# Nanobody substitutions against an MmcQ/YjbR family protein

The target is an MmcQ/YjbR family DNA-binding protein from Eubacteriales.

Target sequence: MSYKDDIHKFIKENYNIEADYPWEKTPDYSVFRHNHNKKWFALVMNIEKKRLNIDVEENIDIINLKCPPELIGSLRSKKGILPAYHMNKEHWITVLLDGTYPLENIYDLIEISYDLTK

Starting nanobody, numbered sequentially along the chain: ELQLVESGGGLVQAGGSLTVSCAASGFAINYFIMGWSRQAPGKERELVAYITSDGDTNYEDTVKGRFTISRDNAKNTLYLQMNSLKPEDTAMYYCARKFGVLPITWYWGQGTQVTVSG

Backbone model:
Amino acid sequence: MSYKDDIHKFIKENYNIEADYPWEKTPDYSVFRHNHNKKWFALVMNIEKKRLNIDVEENIDIINLKCPPELIGSLRSKKGILPAYHMNKEHWITVLLDGTYPLENIYDLIEISYDLTK
Amino acid sequence: ELQLVESGGGLVQAGGSLTVSCAASGFAINYFIMGWSRQAPGKERELVAYITSDGDTNYEDTVKGRFTISRDNAKNTLYLQMNSLKPEDTAMYYCARKFGVLPITWYWGQGTQVTVSG
């Protein structure tokens, strides 16, 4: 189970932004960026759980979101929120899209990232 | 801008019914936990009902069976149908959107007054 499609729909409906797919080797990885300044506010990827230090041989959908540094410590204490995968850990978080963290709260985090980058 | 605008309050006799409405703008209400709170004079604000993005509802014990929260996603409008009203239900009623990011907060509208006379 994955929230990937829910996130694409949310971003399209609330911000009128389509995903970019900038990587030929991983064509399903998506980037969401502001139209006016091209800054990234969300990245959706499918990765091996081992890359998140989860000792299971299976893949998972994740989203990377920008976050105010003062919230990162408390957010990373939540089930389903991890230190940023491949992004600056002082400014980004990784959220699992498997239902571990509530979808409504993921939408709040997307809104925060969107507002920080505009 | 995010806005919540309540309406439909008024004076009603005990035992009567009233529906209050909340027009939301700046976001799509179906993606978030939406609720109604109330504040009587000299009392703390209290959450009386909420509806999740999936449509699940929750009610404070003193209003269960009498109040119904609902939404119209096409009109981006939240409703509270209040039946069997009591003088104790007299309060300013506020539309609310839950922010699930820590610290947990609610974004409130300006309120609509409901007055229940004996």

None of these binders was made or tested; their structures and binding effects are all predictions.

1. Does G100A/V101D in CDR3 improve recognition of the target? Result: No, predicted recognition worsens. In the starting design, the G100 backbone hydrogen-bonds to target D108, and V101 rests against target D108 and L109. The mutant cannot be placed reliably. A new carboxylate may repel D108, but the two substitutions are not tested separately.

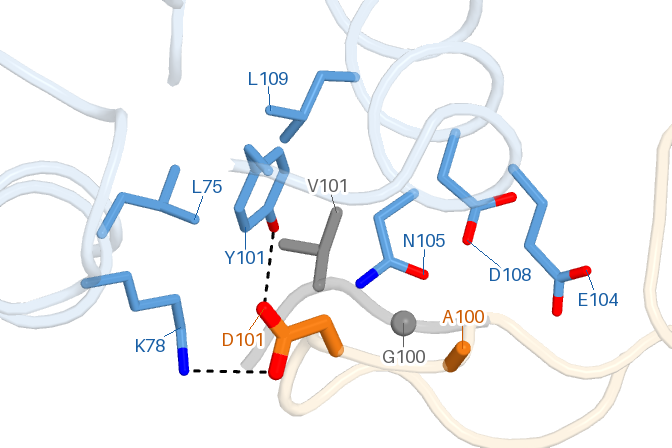
G100A/V101D near target D108 and L109, with old side chains gray, new ones orange and target residues blue. In every panel, a dashed line is a polar contact in that particular model; some don't hold up in repeat predictions, and the text doesn't count them.

2. Does F27R/Y31P in CDR1 bring stronger binding than the starting design? Result: No, predicted binding weakens. Binder F27 only grazes target N14, whereas Y31 lies against target F10, E13 and Y107 and hydrogen-bonds to E13. No dependable complex emerges for the mutant. Proline removes a ring and constrains the backbone, a plausible cost, though arginine may contribute.

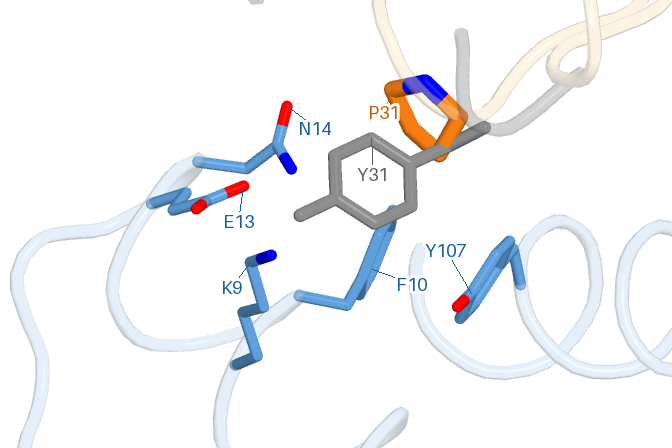
Y31P beside target F10, E13 and Y107.

3. Is a colleague right that F32M in CDR1 binds more poorly than the starting design? Result: Yes, according to the prediction. Binder F32 meets the rings of target F10 and Y107, while the mutant's placement is uncertain. Flexible methionine probably fits this aromatic patch less well than a flat ring.

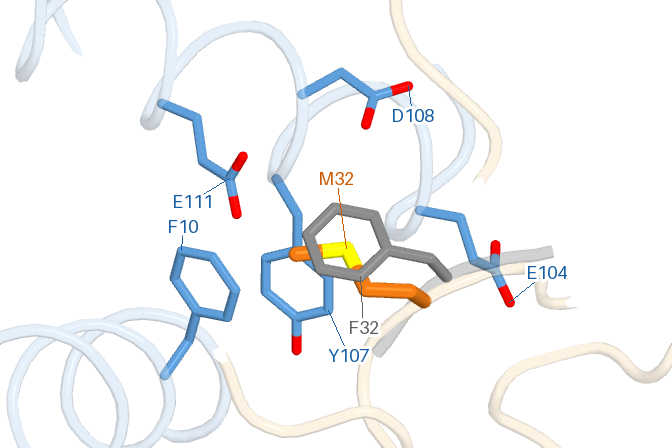
F32M beside target F10, E104 and Y107.

4. Is F99R in CDR3 a better, worse or equivalent binder? Result: A worse binder, as modelled. Binder F99 only brushes target D108 and E111, and the mutant has no trustworthy bound arrangement. These light contacts do not explain the loss.

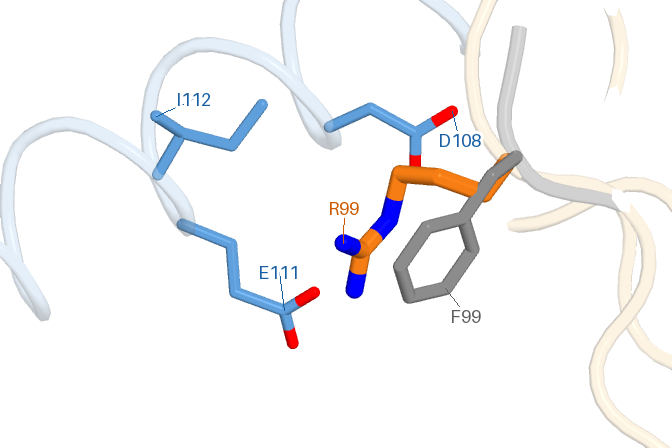
F99R laid onto the earlier design's pose, near target D108, E111 and I112.

5. Does A28V/Y31F in CDR1 improve recognition? Result: Yes, predicted recognition improves greatly. Binder V28 keeps the backbone hydrogen bond to target N14 and now also nestles against it. Binder F31 loses tyrosine's hydrogen bond to target E13 but touches target K9 as well as F10, E13 and Y107. In CDR3, F99 gains packing against target D108 and I112, and L102 against target L75. Closer nonpolar fit may explain the gain, though neither substitution can take sole credit. Both are carried forward.

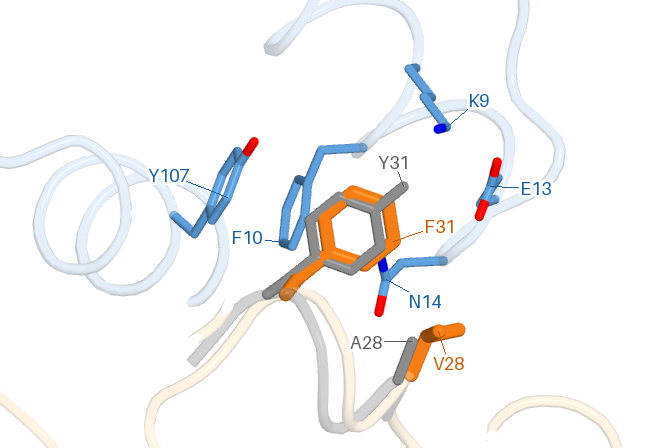
A28V/Y31F among target K9, F10, E13, N14 and Y107.

6. Does F99R, on this new background, bring stronger binding than the best design so far? Result: No, predicted binding weakens sharply. Binder F99 now sits against target D108 and I112, and with arginine the complex cannot be modelled with confidence. Despite the nearby acids, a charged group may be a poor partner for nonpolar I112.

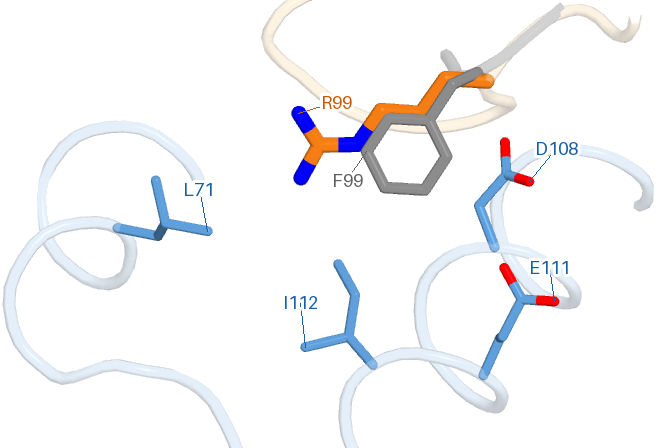
F99R laid onto the earlier design's pose, near target L71, D108, E111 and I112.

7. Is it true that F31D binds more poorly than the best design so far? Result: Yes, it is predicted to bind far more poorly. The binder's ring spans target K9, F10, E13 and Y107, whereas the mutant finds no reliable position. Aspartate is probably too short and polar for this helical surface, and E13 may repel it.

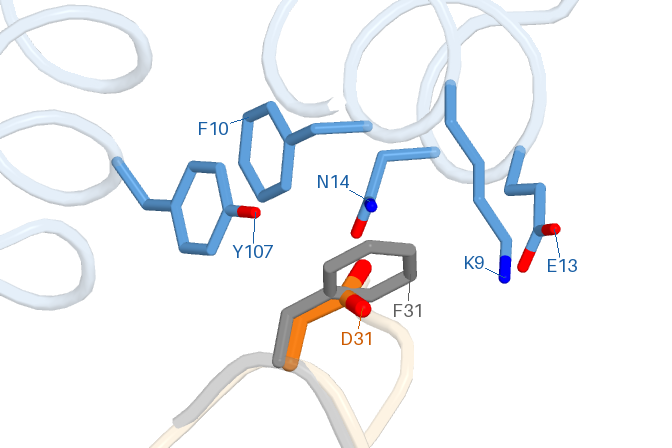
F31D laid onto the earlier design's pose, near target K9, F10, E13 and Y107.

8. How does F99A rate: better, worse or equivalent? Result: Worse, by prediction. The binder's packing against target D108 and I112 shrinks to a faint touch on D108. Binder G100 also loses its backbone hydrogen bond to that aspartate, and binder V101 trades target I112 for L75. The ring may therefore help seat the surrounding loop.

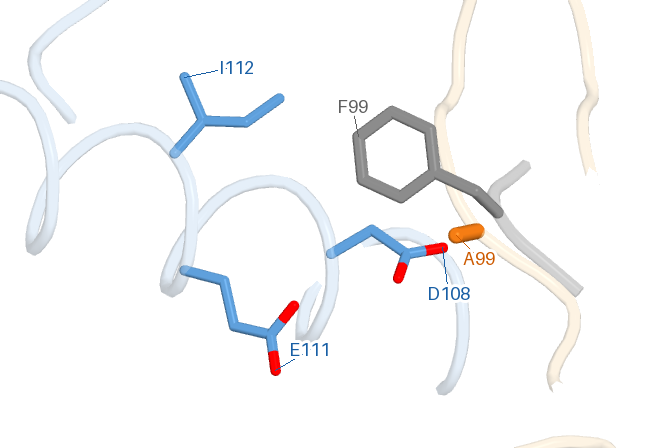
F99A beside target D108, E111 and I112.

9. Does R97H in CDR3 confer improved recognition? Result: No, computed recognition is much worse. Binder R97 forms salt bridges with target D108 and E111, while the mutant's position remains unresolved. Histidine, shorter and mostly uncharged at neutral pH, is unlikely to bridge these acids on neighboring helical turns.

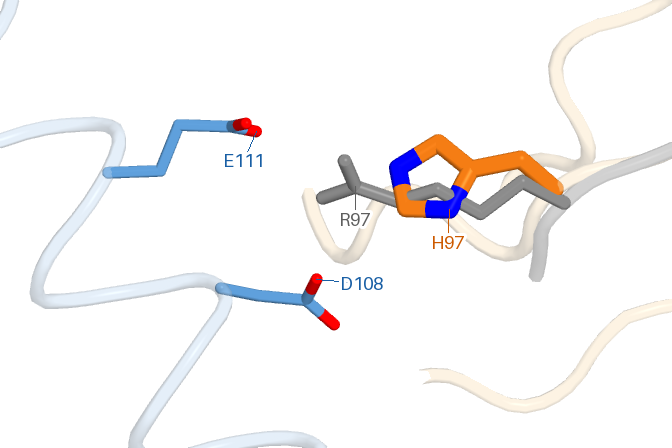
R97H laid onto the earlier design's pose, near target D108 and E111.

10. Does V28R in CDR1 bring stronger binding than the best design so far? Result: Yes, stronger binding is predicted. Binder R28 preserves valine's backbone hydrogen bond and packing with target N14 and also reaches target E13. Its length and positive charge plausibly suit that glutamate, although no salt bridge appears. The substitution is kept.

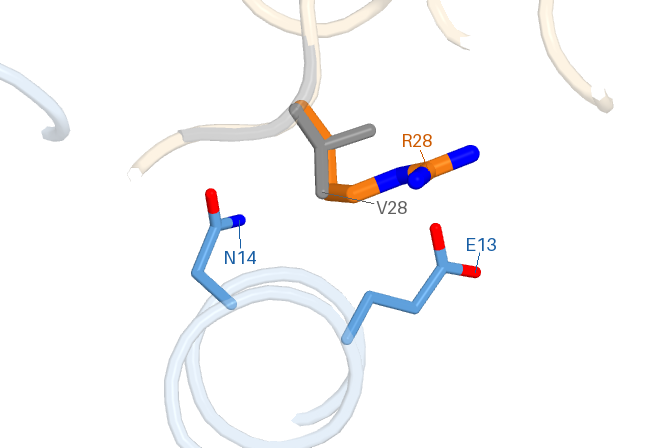
V28R beside target E13 and N14.

11. A colleague expects I33T in CDR1 to bind more poorly than the best design so far; would you agree? Result: No, it is predicted to bind more strongly. By this stage, binder I33 makes only marginal contact with target E104. Threonine forms both a backbone and a side-chain hydrogen bond with that glutamate, although binder S53 stops packing against it. A hydroxyl seems a better match for the carboxylate than a hydrocarbon. I33T is carried forward.

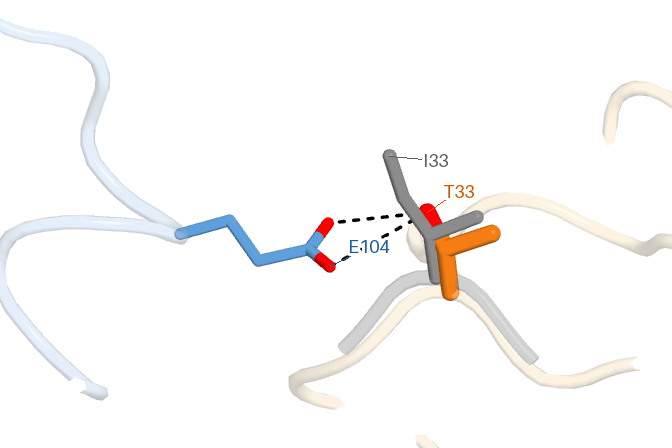
I33T beside target E104.

12. Is F27L in CDR1 better, worse or equivalent? Result: About equivalent in predicted binding. Binder F27 skims target N14 and E111, whereas leucine settles against target N14 and Y15. The closer contact brings no clear benefit, so F27 stays.

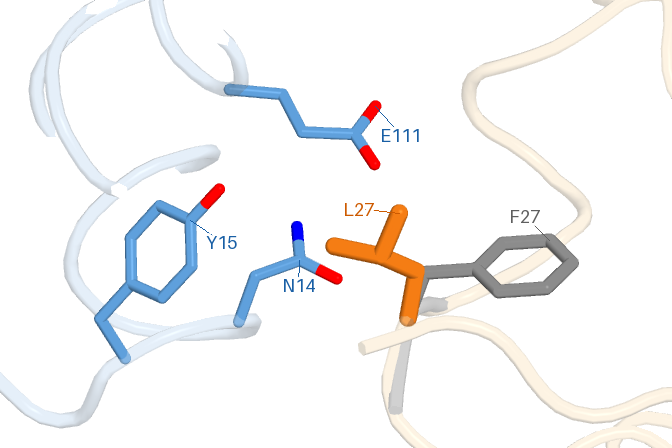
F27L near target N14, Y15 and E111.

13. Does K98R/P103G in CDR3 improve recognition? Result: Yes, modelled recognition improves. Binder K98 scarcely reaches target E104 and D108, but arginine forms a salt bridge with E104. Binder P103 has no persistent target contact, and glycine just grazes target K78. Binder V101 gains a backbone hydrogen bond to target Y101, while binder F99 loses its packing with target I112. The salt bridge, a more flexible loop or both could be responsible. The pair is kept.

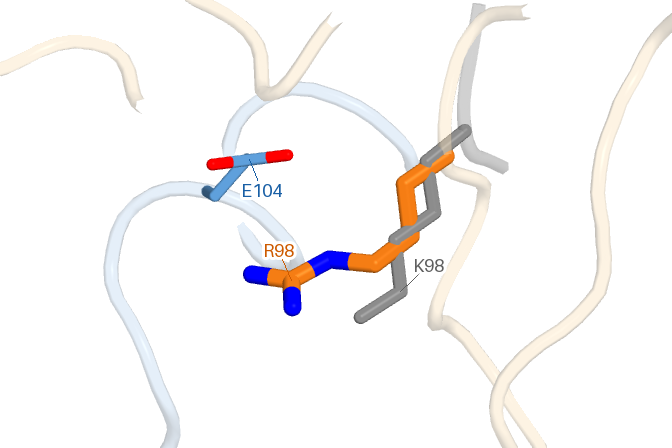
K98R beside target E104.

14. Does F31T bring stronger binding than the best design so far? Result: No, predicted binding is far weaker. The binder's phenylalanine covers target K9, F10, E13 and Y107, of which threonine retains only F10. It appears too small for the site, and a new hydrogen bond from binder R98 to target N105 does not compensate.

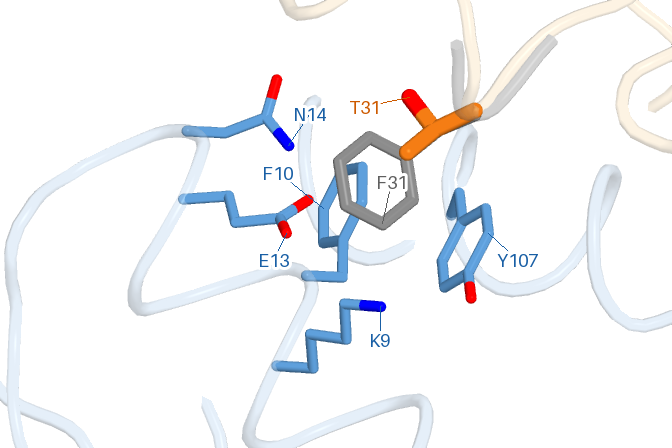
F31T among target K9, F10, E13 and Y107.

15. Is a colleague right to suspect that T33V binds more poorly than the best design so far? Result: Yes, poorer binding is predicted. Valine loses threonine's hydrogen bonds to target E104 and hardly contacts it. Binder S53 gains a hydrogen bond to that glutamate, but binder F32 no longer leans on it. Because valine and threonine are similar in shape, the comparison points to the hydroxyl as the useful feature.

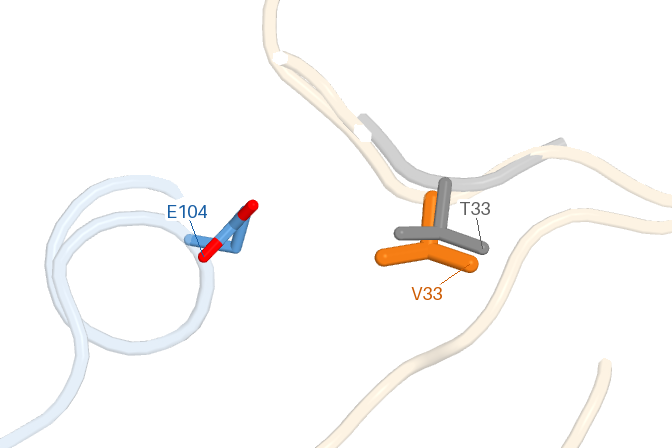
T33V beside target E104.

16. How would you judge F31M: better, worse or equivalent? Result: A worse binder, as computed. Methionine meets target K9, F10, E13 and Y107 just as phenylalanine does, so the contacts alone do not explain the drop. A rigid ring may fill the space better than a flexible chain. The binder keeps F31.

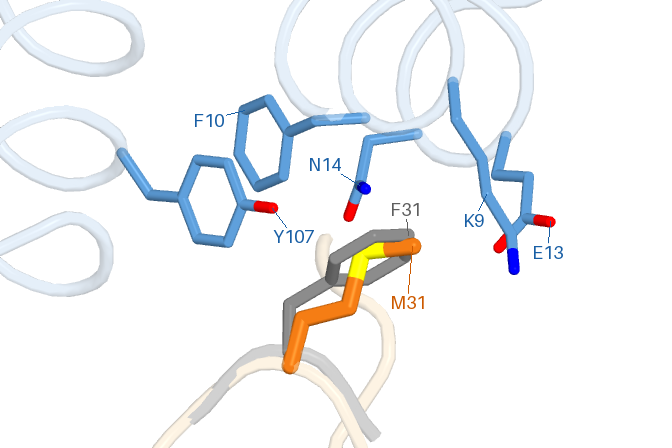
F31M among target K9, F10, E13 and Y107.

The best design overall is mutant 13, which differs from the start by A28R/Y31F/I33T/K98R/P103G. It is predicted to bind far better than the starting design, and its interface is modelled with confidence.

Final sequence: ELQLVESGGGLVQAGGSLTVSCAASGFRINFFTMGWSRQAPGKERELVAYITSDGDTNYEDTVKGRFTISRDNAKNTLYLQMNSLKPEDTAMYYCARRFGVLGITWYWGQGTQVTVSG

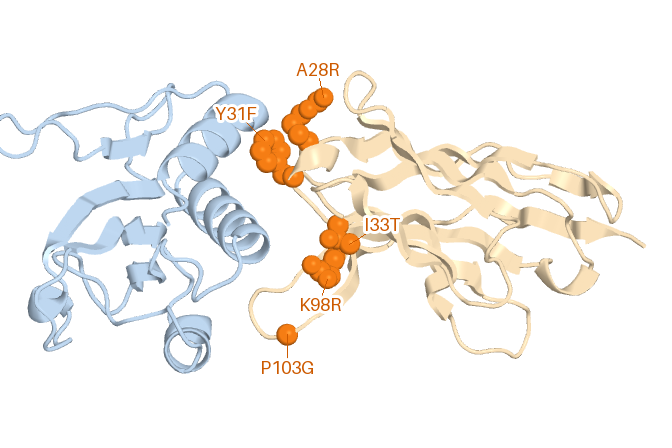
The whole final complex, with the target pale blue, the binder pale orange and side chains that differ from the start as orange spheres.

What, then, does this target want from a binder? In CDR1, the predictions favor aromatic rings at positions 31 and 32, set against target F10 and Y107. They also favor arginine at 28, by target N14, and a small hydrogen-bond donor, threonine, at 33, facing target E104.

In CDR3, they favor arginine against the target's acidic helix: binder R97 pairs with target D108 and E111, and binder R98, tested only together with G103, pairs with target E104. Phenylalanine is preferred at 99. Binder G100 supplies backbone hydrogen bonds to target N105 and D108, while nonpolar V101 and L102 cover the area around target L75, though none of these three is varied alone.

The predictions disfavor small or acidic side chains at binder position 31, methionine at 31 or 32, isoleucine or valine at 33, histidine at 97, alanine at 99 and the G100A/V101D pair. Positive charge also needs the right placement: arginine at 99 lowers predicted binding on both backgrounds tried, even with target acids close by.